Interviewer: Which surface of the target does the binder cover?

Designer: A long, largely hydrophobic stretch of helices on an AtpZ/AtpI family protein from Prevotellaceae. The 93-residue minibinder lays its third and fourth helices, and the loop between them, against it. Every structure and binding outcome here is computed, not measured.

Interviewer: The target sequence is MTAREDREKEKTSRETLGKFFYDLAKANFTTNVAGCILSMVMKEKYDDGMLWGLLSFGLASTAILAYVGFRILKK

The starting binder is SKMIRVLEAATKALKEAKKAGKVDAKKIIEPVKKAFDEDPEDDEDAELVYLGIVIAVINIEMWSKVFPELAKIWLDQVIEATENQLDFEKANN

Co-folded model of the target and the binder:
């Protein structure tokens, strides 16, 4: 394997790993948005405090996953 | 490699949770943590992947108590992501 092939393989590995975290962040964000919309429609089952906690944690988790993905790609 | 071991453990545990129809974060995280700890290699990327899996699984479990069908869709997306990364790592290592 040549030095050029090694650099290209390393770049592809970083991009794929970064994509992994972005995929997790996207799935987490999408789930939280859908969950909030459904909660507004269905109201009856859910406590406002519980929903605010789920949303807050979901957004924080999304931000963390996206940040990790960004840092992996920047390296 | 540590990355492959962590990803294999995660994929297996997530698929078992899907088959069981219930997301128990502890039952998923324990085998992943075991795989991570058994390999003493320092691998920062594997550590980050482990943390990402933990975060995803906790969020899936939280939403499974509120909207089980939504959590099931999310679980499928996480399984796909872990399988894709595992397949890449096996092909390139």
């Amino acid at each position: 394997m040549t030095a050029r092939e090694d650099r290209e393989k390393e770049k592809t590995s970083r991009e794929t790993l970064g994509k992994f975290f972005y995929d997790l962040a996207k799935a987490n964000f999408t789930t939280n948005v859908a969950g909030c919309i459904l909660s507004m429609v269905m109201k009856e089952k859910y406590d406002d405090g519980m929903l605010w906690g789920l949303l807050s944690f979901g957004l924080a988790s999304t931000a963390i996953l996206a940040y990790v993905g960004f840092r992996i790609l920047k390296k | 490699s540590k990355m492959i071991r962590v990803l294999e453990a995660a994929t297996k545990a997530l698929k078992e949770a899907k088959k069981a129809g219930k997301v128990d974060a502890k039952k998923i995280i324990e085998p992943v943590k075991k795989a991570f700890d058994e390999d003493p290699e320092d691998d920062e990327d594997a550590e980050l992947v482990y943390l990402g899996i933990v975060i995803a699984v906790i969020n899936i479990e939280m939403w499974s108590k509120v909207f089980p069908e939504l959590a099931k869709i999310w679980l499928d997306q996480v399984i796909e992501a872990t399988e894709n990364q595992l397949d890449f790592e096996k092909a390139n290592n």

Swaps and bare position numbers refer to the binder, and three-letter residue names to the target unless marked otherwise. Each step modifies the incumbent, the best design so far. What does G52S+I55R+N92R do?

Designer: It is predicted to bind worse. On helix 3, serine 52 settles against Phe21, but arginine 55 loses isoleucine's packing on Ser61 and Leu65. On helix 4, arginine 92 trades Lys9 for a hydrogen bond to Ser13. A charge in the greasy surroundings of 55 may be the cost.

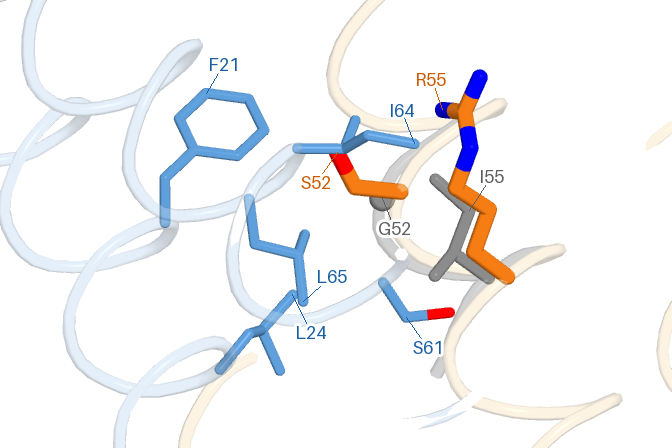
G52S and I55R near target Phe21, Ser61 and Leu65, with old side chains gray, new ones orange and target residues blue. In every panel, a dashed line is a polar contact in that particular model; a bond that most other predictions lack is treated as absent in the text.

Interviewer: And V49L+I53V+F88Y?

Designer: Predicted binding is worse, so the start stays. Position 49 on helix 3 keeps Phe20 but loses Phe21, and 53 no longer brushes Phe20. Those losses may outweigh the hydrogen bond that tyrosine 88, on helix 4, adds to the Ser13 backbone.

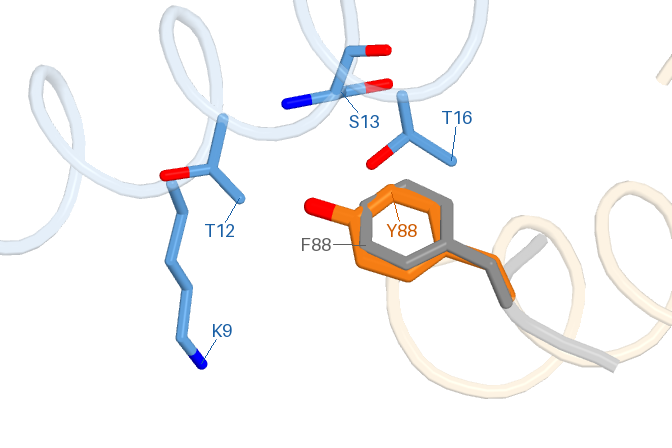
F88Y beside target Thr12, Ser13 and Thr16.

Interviewer: What about E44Q+F67G+W74L?

Designer: This is predicted to bind better and becomes the incumbent. Position 44 gives up its salt bridge to Lys75, loop position 67 loses Gly35, Leu38, Ser39 and Met42, and leucine 74 on helix 4 keeps Ala27 and Thr31 but not Asn28. Binder Val66 gains Met50 and Leu54, yet the contacts don't readily explain the improvement.

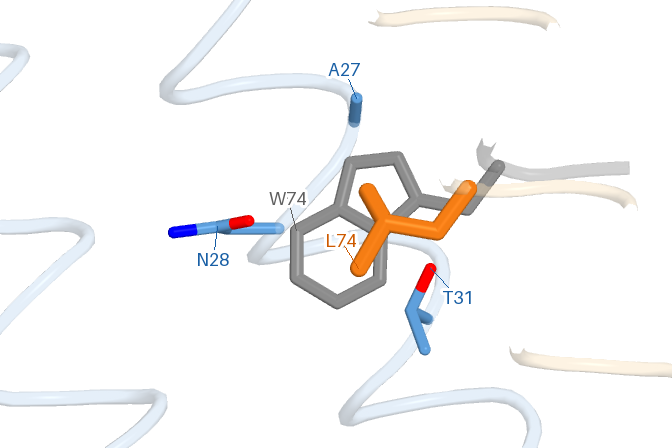
W74L beside target Ala27, Asn28 and Thr31.

Interviewer: How does I55L+F88Y compare?

Designer: It is predicted to bind about the same, and isn't kept. Leucine 55 adds Ile64 to Ser61 and Leu65, while tyrosine 88 preserves the ring's packing and bonds to the Ser13 backbone. Extra contacts need not bring a gain.

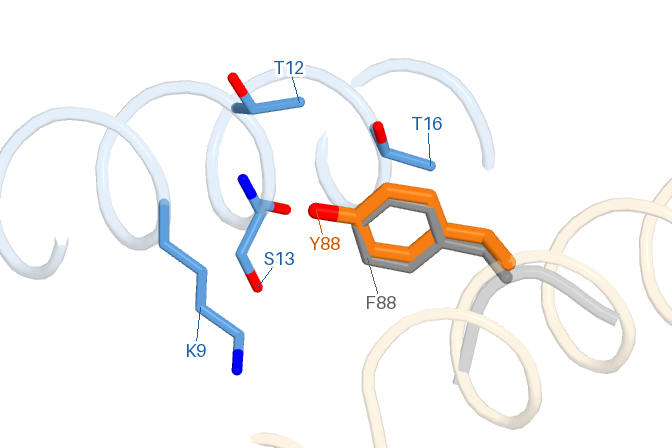
F88Y with target Lys9, Thr12, Ser13 and Thr16.

Interviewer: And G67F+L70E?

Designer: The pair is predicted to bind better, and both carry forward. The restored ring at 67 covers Gly35, Leu38 and Tyr46, where glycine only grazed Tyr46. Position 70 on helix 4 shifts from Ala34 to Leu38, and binder Trp63 gains Leu55. Having no side chain, Gly35 plausibly leaves a hollow for the ring, though either swap could be responsible.

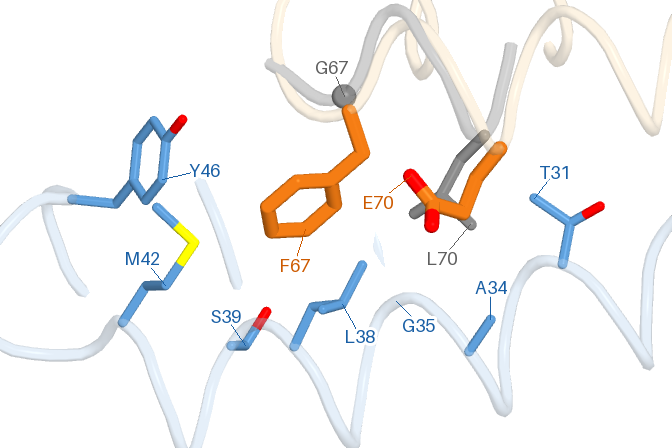
G67F and L70E near target Ala34, Gly35, Leu38 and Tyr46.

Interviewer: What comes of M3R+F67M+F88Y?

Designer: Worse predicted binding. Position 3 on helix 1 skims Ser13 instead of Leu17, methionine 67 exchanges Tyr46 for Ala34, and tyrosine 88 holds only Thr16. Binder Val49 also comes off Phe20 and Phe21, a loss of hydrophobic burial that may matter.

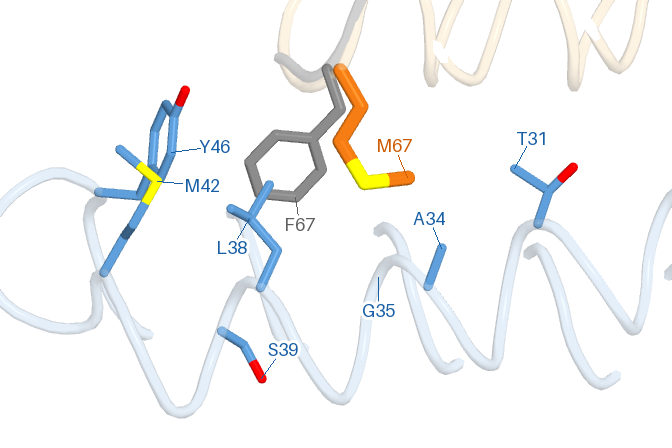
F67M near target Ala34, Gly35, Leu38 and Tyr46.

Interviewer: And F67M+E70D?

Designer: Predicted binding is about level, so the incumbent stands. Methionine again covers Ala34, Gly35 and Leu38, while the shorter aspartate loses Leu38. A flexible hydrophobic chain seems acceptable at 67, which suggests the previous step suffers from its other swaps.

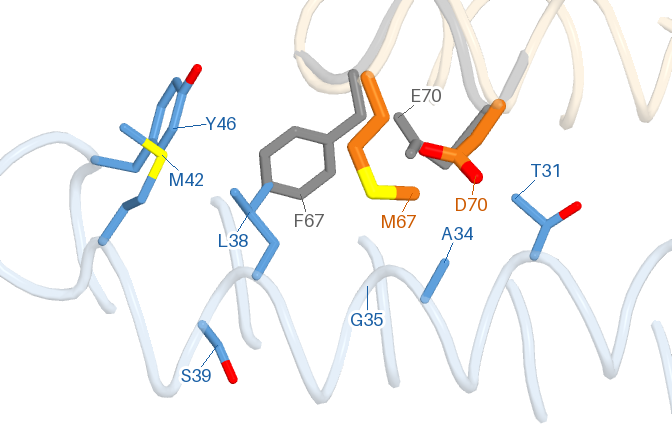
F67M and E70D near target Thr31, Ala34, Gly35 and Leu38.

Interviewer: How does I53P+F88Y fare?

Designer: It is predicted to bind far worse. Proline 53 rests on Phe20, but binder Val49 and Thr82 lose that ring, and 49 loses Phe21 too. Tyrosine 88 bonds to Ser13 and leaves Thr12. Proline lacks the backbone hydrogen a helix needs, so it may distort helix 3.

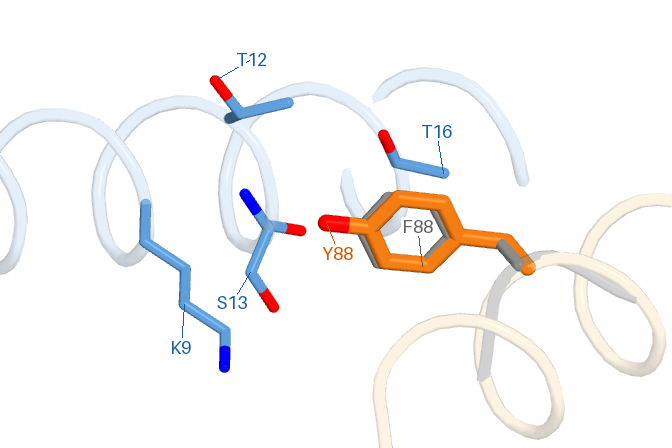
F88Y alongside target Thr12, Ser13 and Thr16.

Interviewer: What about A56L+E89N+N92Q?

Designer: That design is predicted to bind better and takes over as incumbent. On helix 3, alanine 56 hardly reached Leu24, whereas leucine meets Leu24, Asn28 and Leu65, although binder Ile55 leaves Leu65. Glutamine 92 sits more firmly on Lys9, and 89 has no lasting contact either way. Filling the space between target helices is a likely contributor, but it isn't isolated.

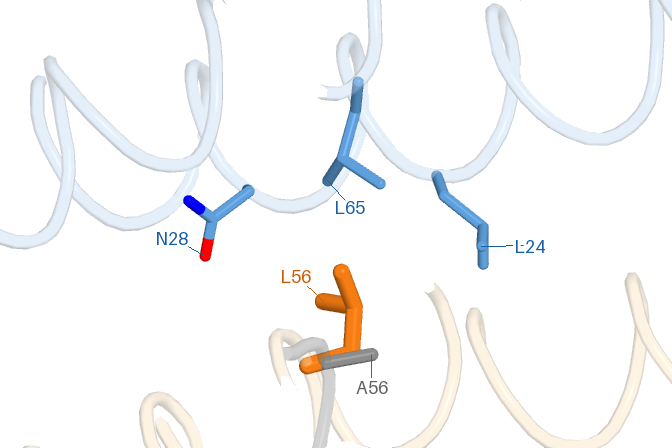
A56L among target Leu24, Asn28 and Leu65.

Interviewer: And I55E+F67V?

Designer: Together they are predicted to bind worse. Glutamate 55 adds a hydrogen bond to Ser61, but partly burying a charge may cost more than that repays. Valine 67 keeps Gly35 and Leu38 while falling short of Ser39 and Tyr46, which the incumbent's ring reaches.

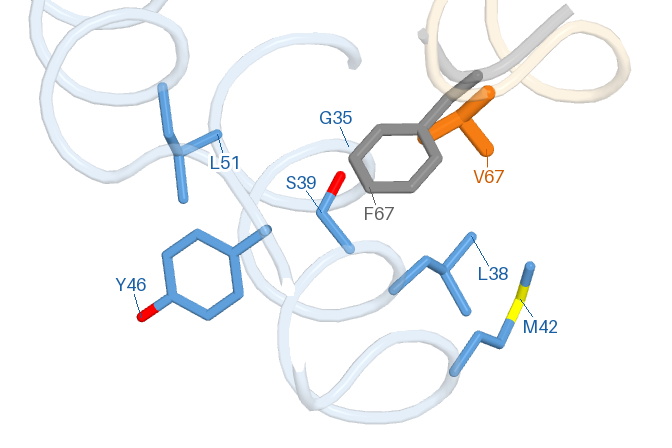
F67V near target Gly35, Leu38, Ser39 and Tyr46.

Interviewer: What does N59D+E70L+Q92N do?

Designer: It makes predicted binding worse. Aspartate 59 on helix 3 bonds to Asn28 instead of Ser61, perhaps because its side chain, unlike asparagine's, cannot donate a hydrogen bond. Leucine 70 adds Ala34, but the shorter asparagine 92 lets go of Lys9.

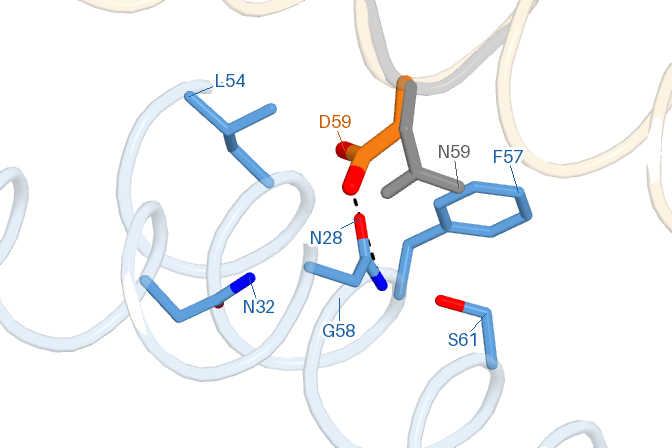
N59D among target Asn28, Phe57 and Ser61.

Interviewer: How about L48V+E70V+F88K?

Designer: This step is predicted to bind worse. Valine 48 on helix 3 retains Phe21 and Val68, and 70 moves from Leu38 to Gly35. Lysine 88, lacking a flat ring, loses Thr12 and Ser13. Binder Asn59 also switches its hydrogen bond from Ser61 to Asn32, so the damage may be spread out.

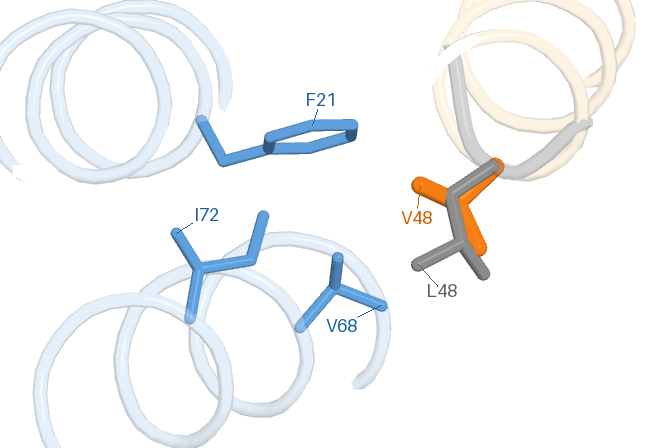
L48V beside target Phe21, Val68 and Ile72.

Interviewer: And D45Q+L48W+V66F?

Designer: These helix 3 swaps give worse predicted binding. Neutral glutamine 45 keeps Leu17 but forfeits the salt bridge to Arg14. Tryptophan 48 finds no new partner, while phenylalanine 66 adds Met50. The lost charge pair or the added bulk could be to blame.

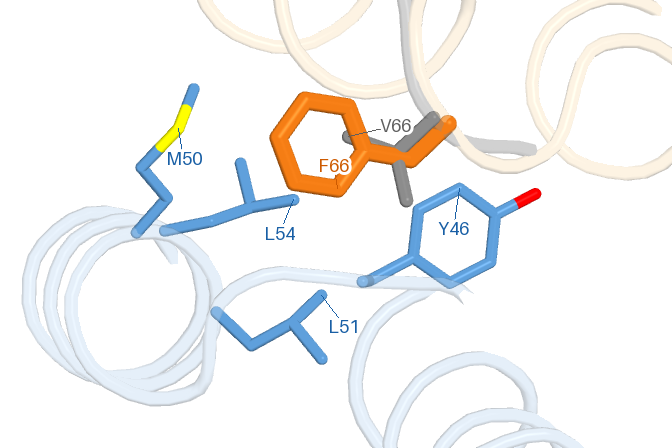
V66F near target Tyr46, Met50 and Leu54.

Interviewer: What happens with L56V+F67G+Q92W?

Designer: It is predicted to bind far worse. Valine 56 loses Leu24 and Leu65 and only brushes Asn28, glycine 67 loses the ring's contacts, and tryptophan 92 adds Thr12. Since glycine 67 also appears in an improved design, I suspect the shrinkage at 56 more.

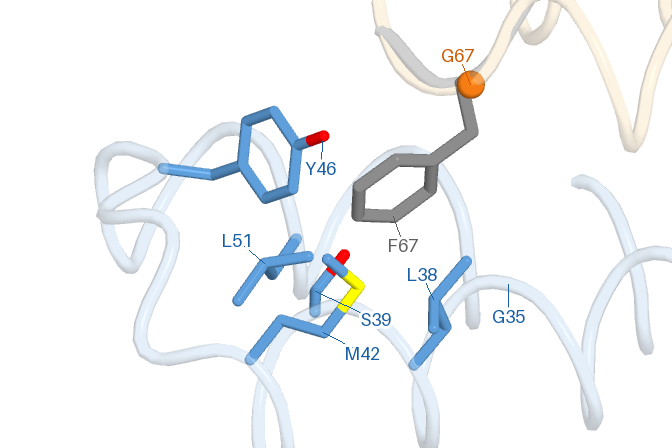
F67G near target Gly35, Leu38, Ser39 and Tyr46.

Interviewer: And W63S+Q85G?

Designer: Predicted binding is far worse. Tryptophan 63 on helix 3 spans Thr31, Asn32, Gly35, Leu54 and Leu55, whereas serine offers just a hydrogen bond to Asn32, probably leaving a cavity. Glycine 85 loses Phe20, scarcely reaches Leu17 and may loosen helix 4.

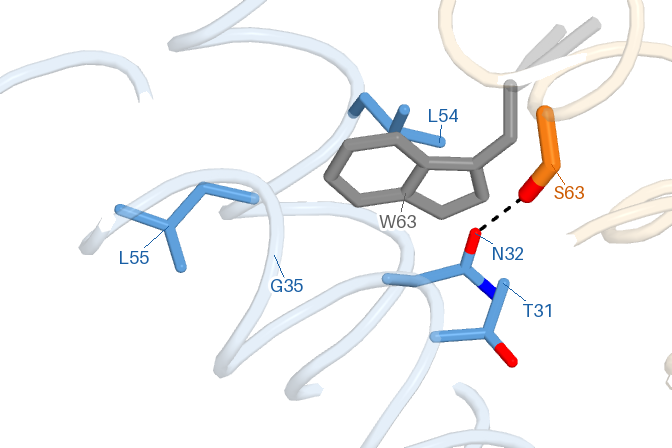
W63S among target Thr31, Asn32, Gly35, Leu54 and Leu55.

Interviewer: How does L56I+T82Y+Q85S compare?

Designer: It too is predicted to bind far worse. Isoleucine 56, branched closer to the backbone, keeps only Asn28. On helix 4, tyrosine 82 adds Leu24 and serine 85 loses Leu17. Binder Val49 leaves Phe20 and Phe21, possibly crowded out by the tyrosine.

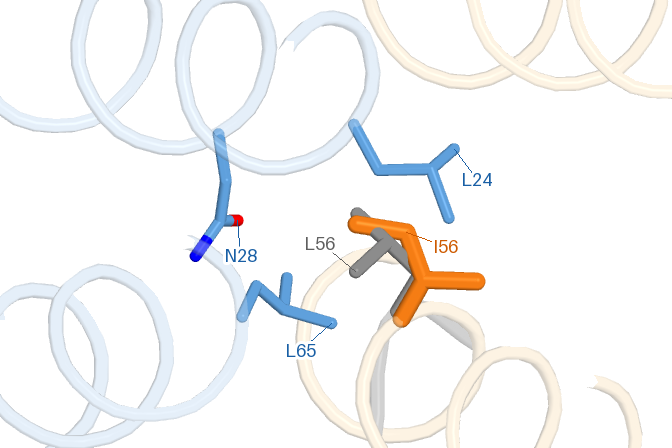
L56I among target Leu24, Asn28 and Leu65.

Interviewer: What about L56F+F88V?

Designer: The prediction is far worse binding. Phenylalanine 56 gains Ala27 but loses Leu65, so it no longer bridges the target's helices, and binder Asn59 loses its bond to Ser61. Valine 88 holds only Thr16. The ring may be too bulky at 56, and valine too small at 88.

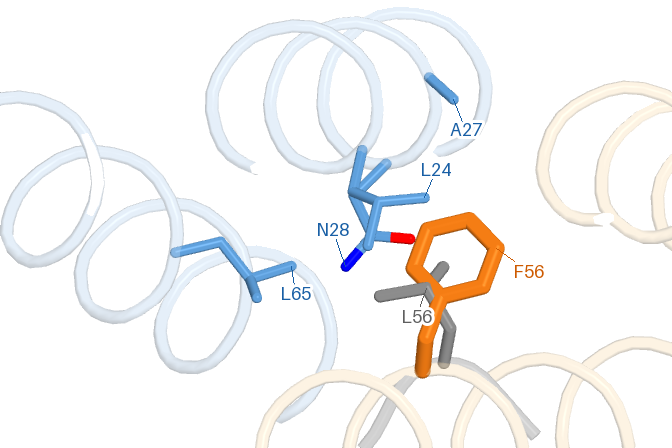
L56F among target Leu24, Ala27, Asn28 and Leu65.

Interviewer: And V49W+N59I+M62Y?

Designer: That is predicted to bind far worse, with a placement too uncertain to read new contacts from. In the incumbent, 49 lies against Phe20 and Phe21, 59 bonds to Ser61, and 62 covers Leu54 and Phe57. Adding large rings and removing a polar group may spoil helix 3's fit.

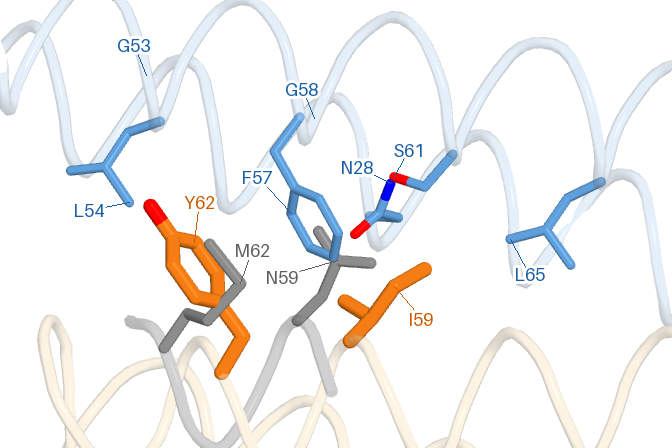
N59I and M62Y with target Leu54, Phe57 and Ser61.

Interviewer: What does Q44H+L48M+L74V give?

Designer: A design predicted to bind far worse. Position 44 still has no lasting contact, methionine 48 trades Phe21 for Ile72, and valine 74 keeps Ala27 and Thr31. These modest changes hardly explain the drop. Indirect effects may, since binder Leu56 loses Leu65 and binder Asn59 loses its bond to Ser61.

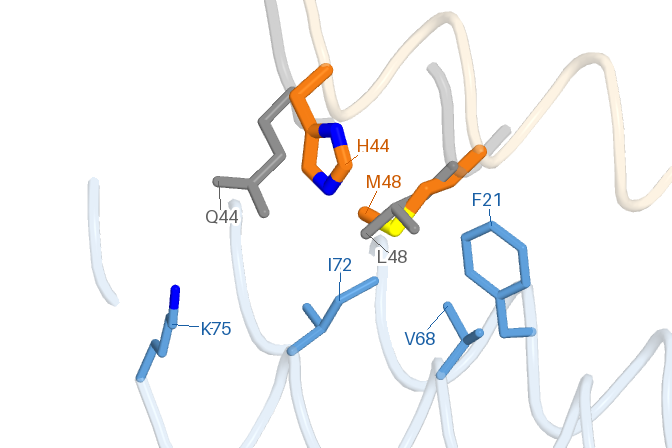
L48M and Q44H near target Phe21, Val68, Ile72 and Lys75.

Interviewer: Which design is best overall?

Designer: The incumbent from the ninth step, carrying E44Q+A56L+L70E+W74L+E89N+N92Q. It is predicted to bind far better than the start, with a confidently modelled interface.

Its sequence is SKMIRVLEAATKALKEAKKAGKVDAKKIIEPVKKAFDEDPEDDQDAELVYLGIVILVINIEMWSKVFPEEAKILLDQVIEATENQLDFNKAQN

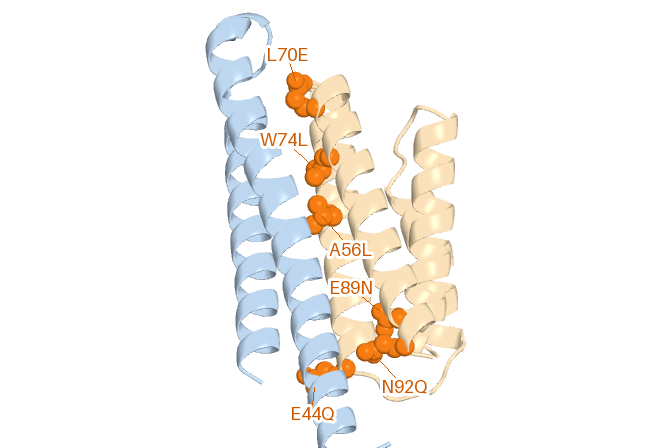
The final complex, with the target pale blue, the binder pale orange and side chains that differ from the start as orange spheres.

Interviewer: What does this target want from a binder?

Designer: Because swaps come in groups, individual preferences are inferences. The predictions favor a closely fitted, mostly hydrophobic helix 3: leucine 48 and valine 49 against Phe21, isoleucine or leucine at 55, leucine 56 between Leu24 and Leu65, and a broad tryptophan at 63. They favor polar groups with matching partners, namely aspartate 45 for Arg14 and asparagine 59 for Ser61.

Beyond that helix, they favor phenylalanine or perhaps methionine at 67, an acidic residue at 70, leucine at 74, glutamines at 85 and 92, and an aromatic ring at 88. They weigh against charge at 55, proline within helix 3, other shapes at 56, shrinking 63 or 85, and changes that pull the binder away from the target's Phe20 and Phe21.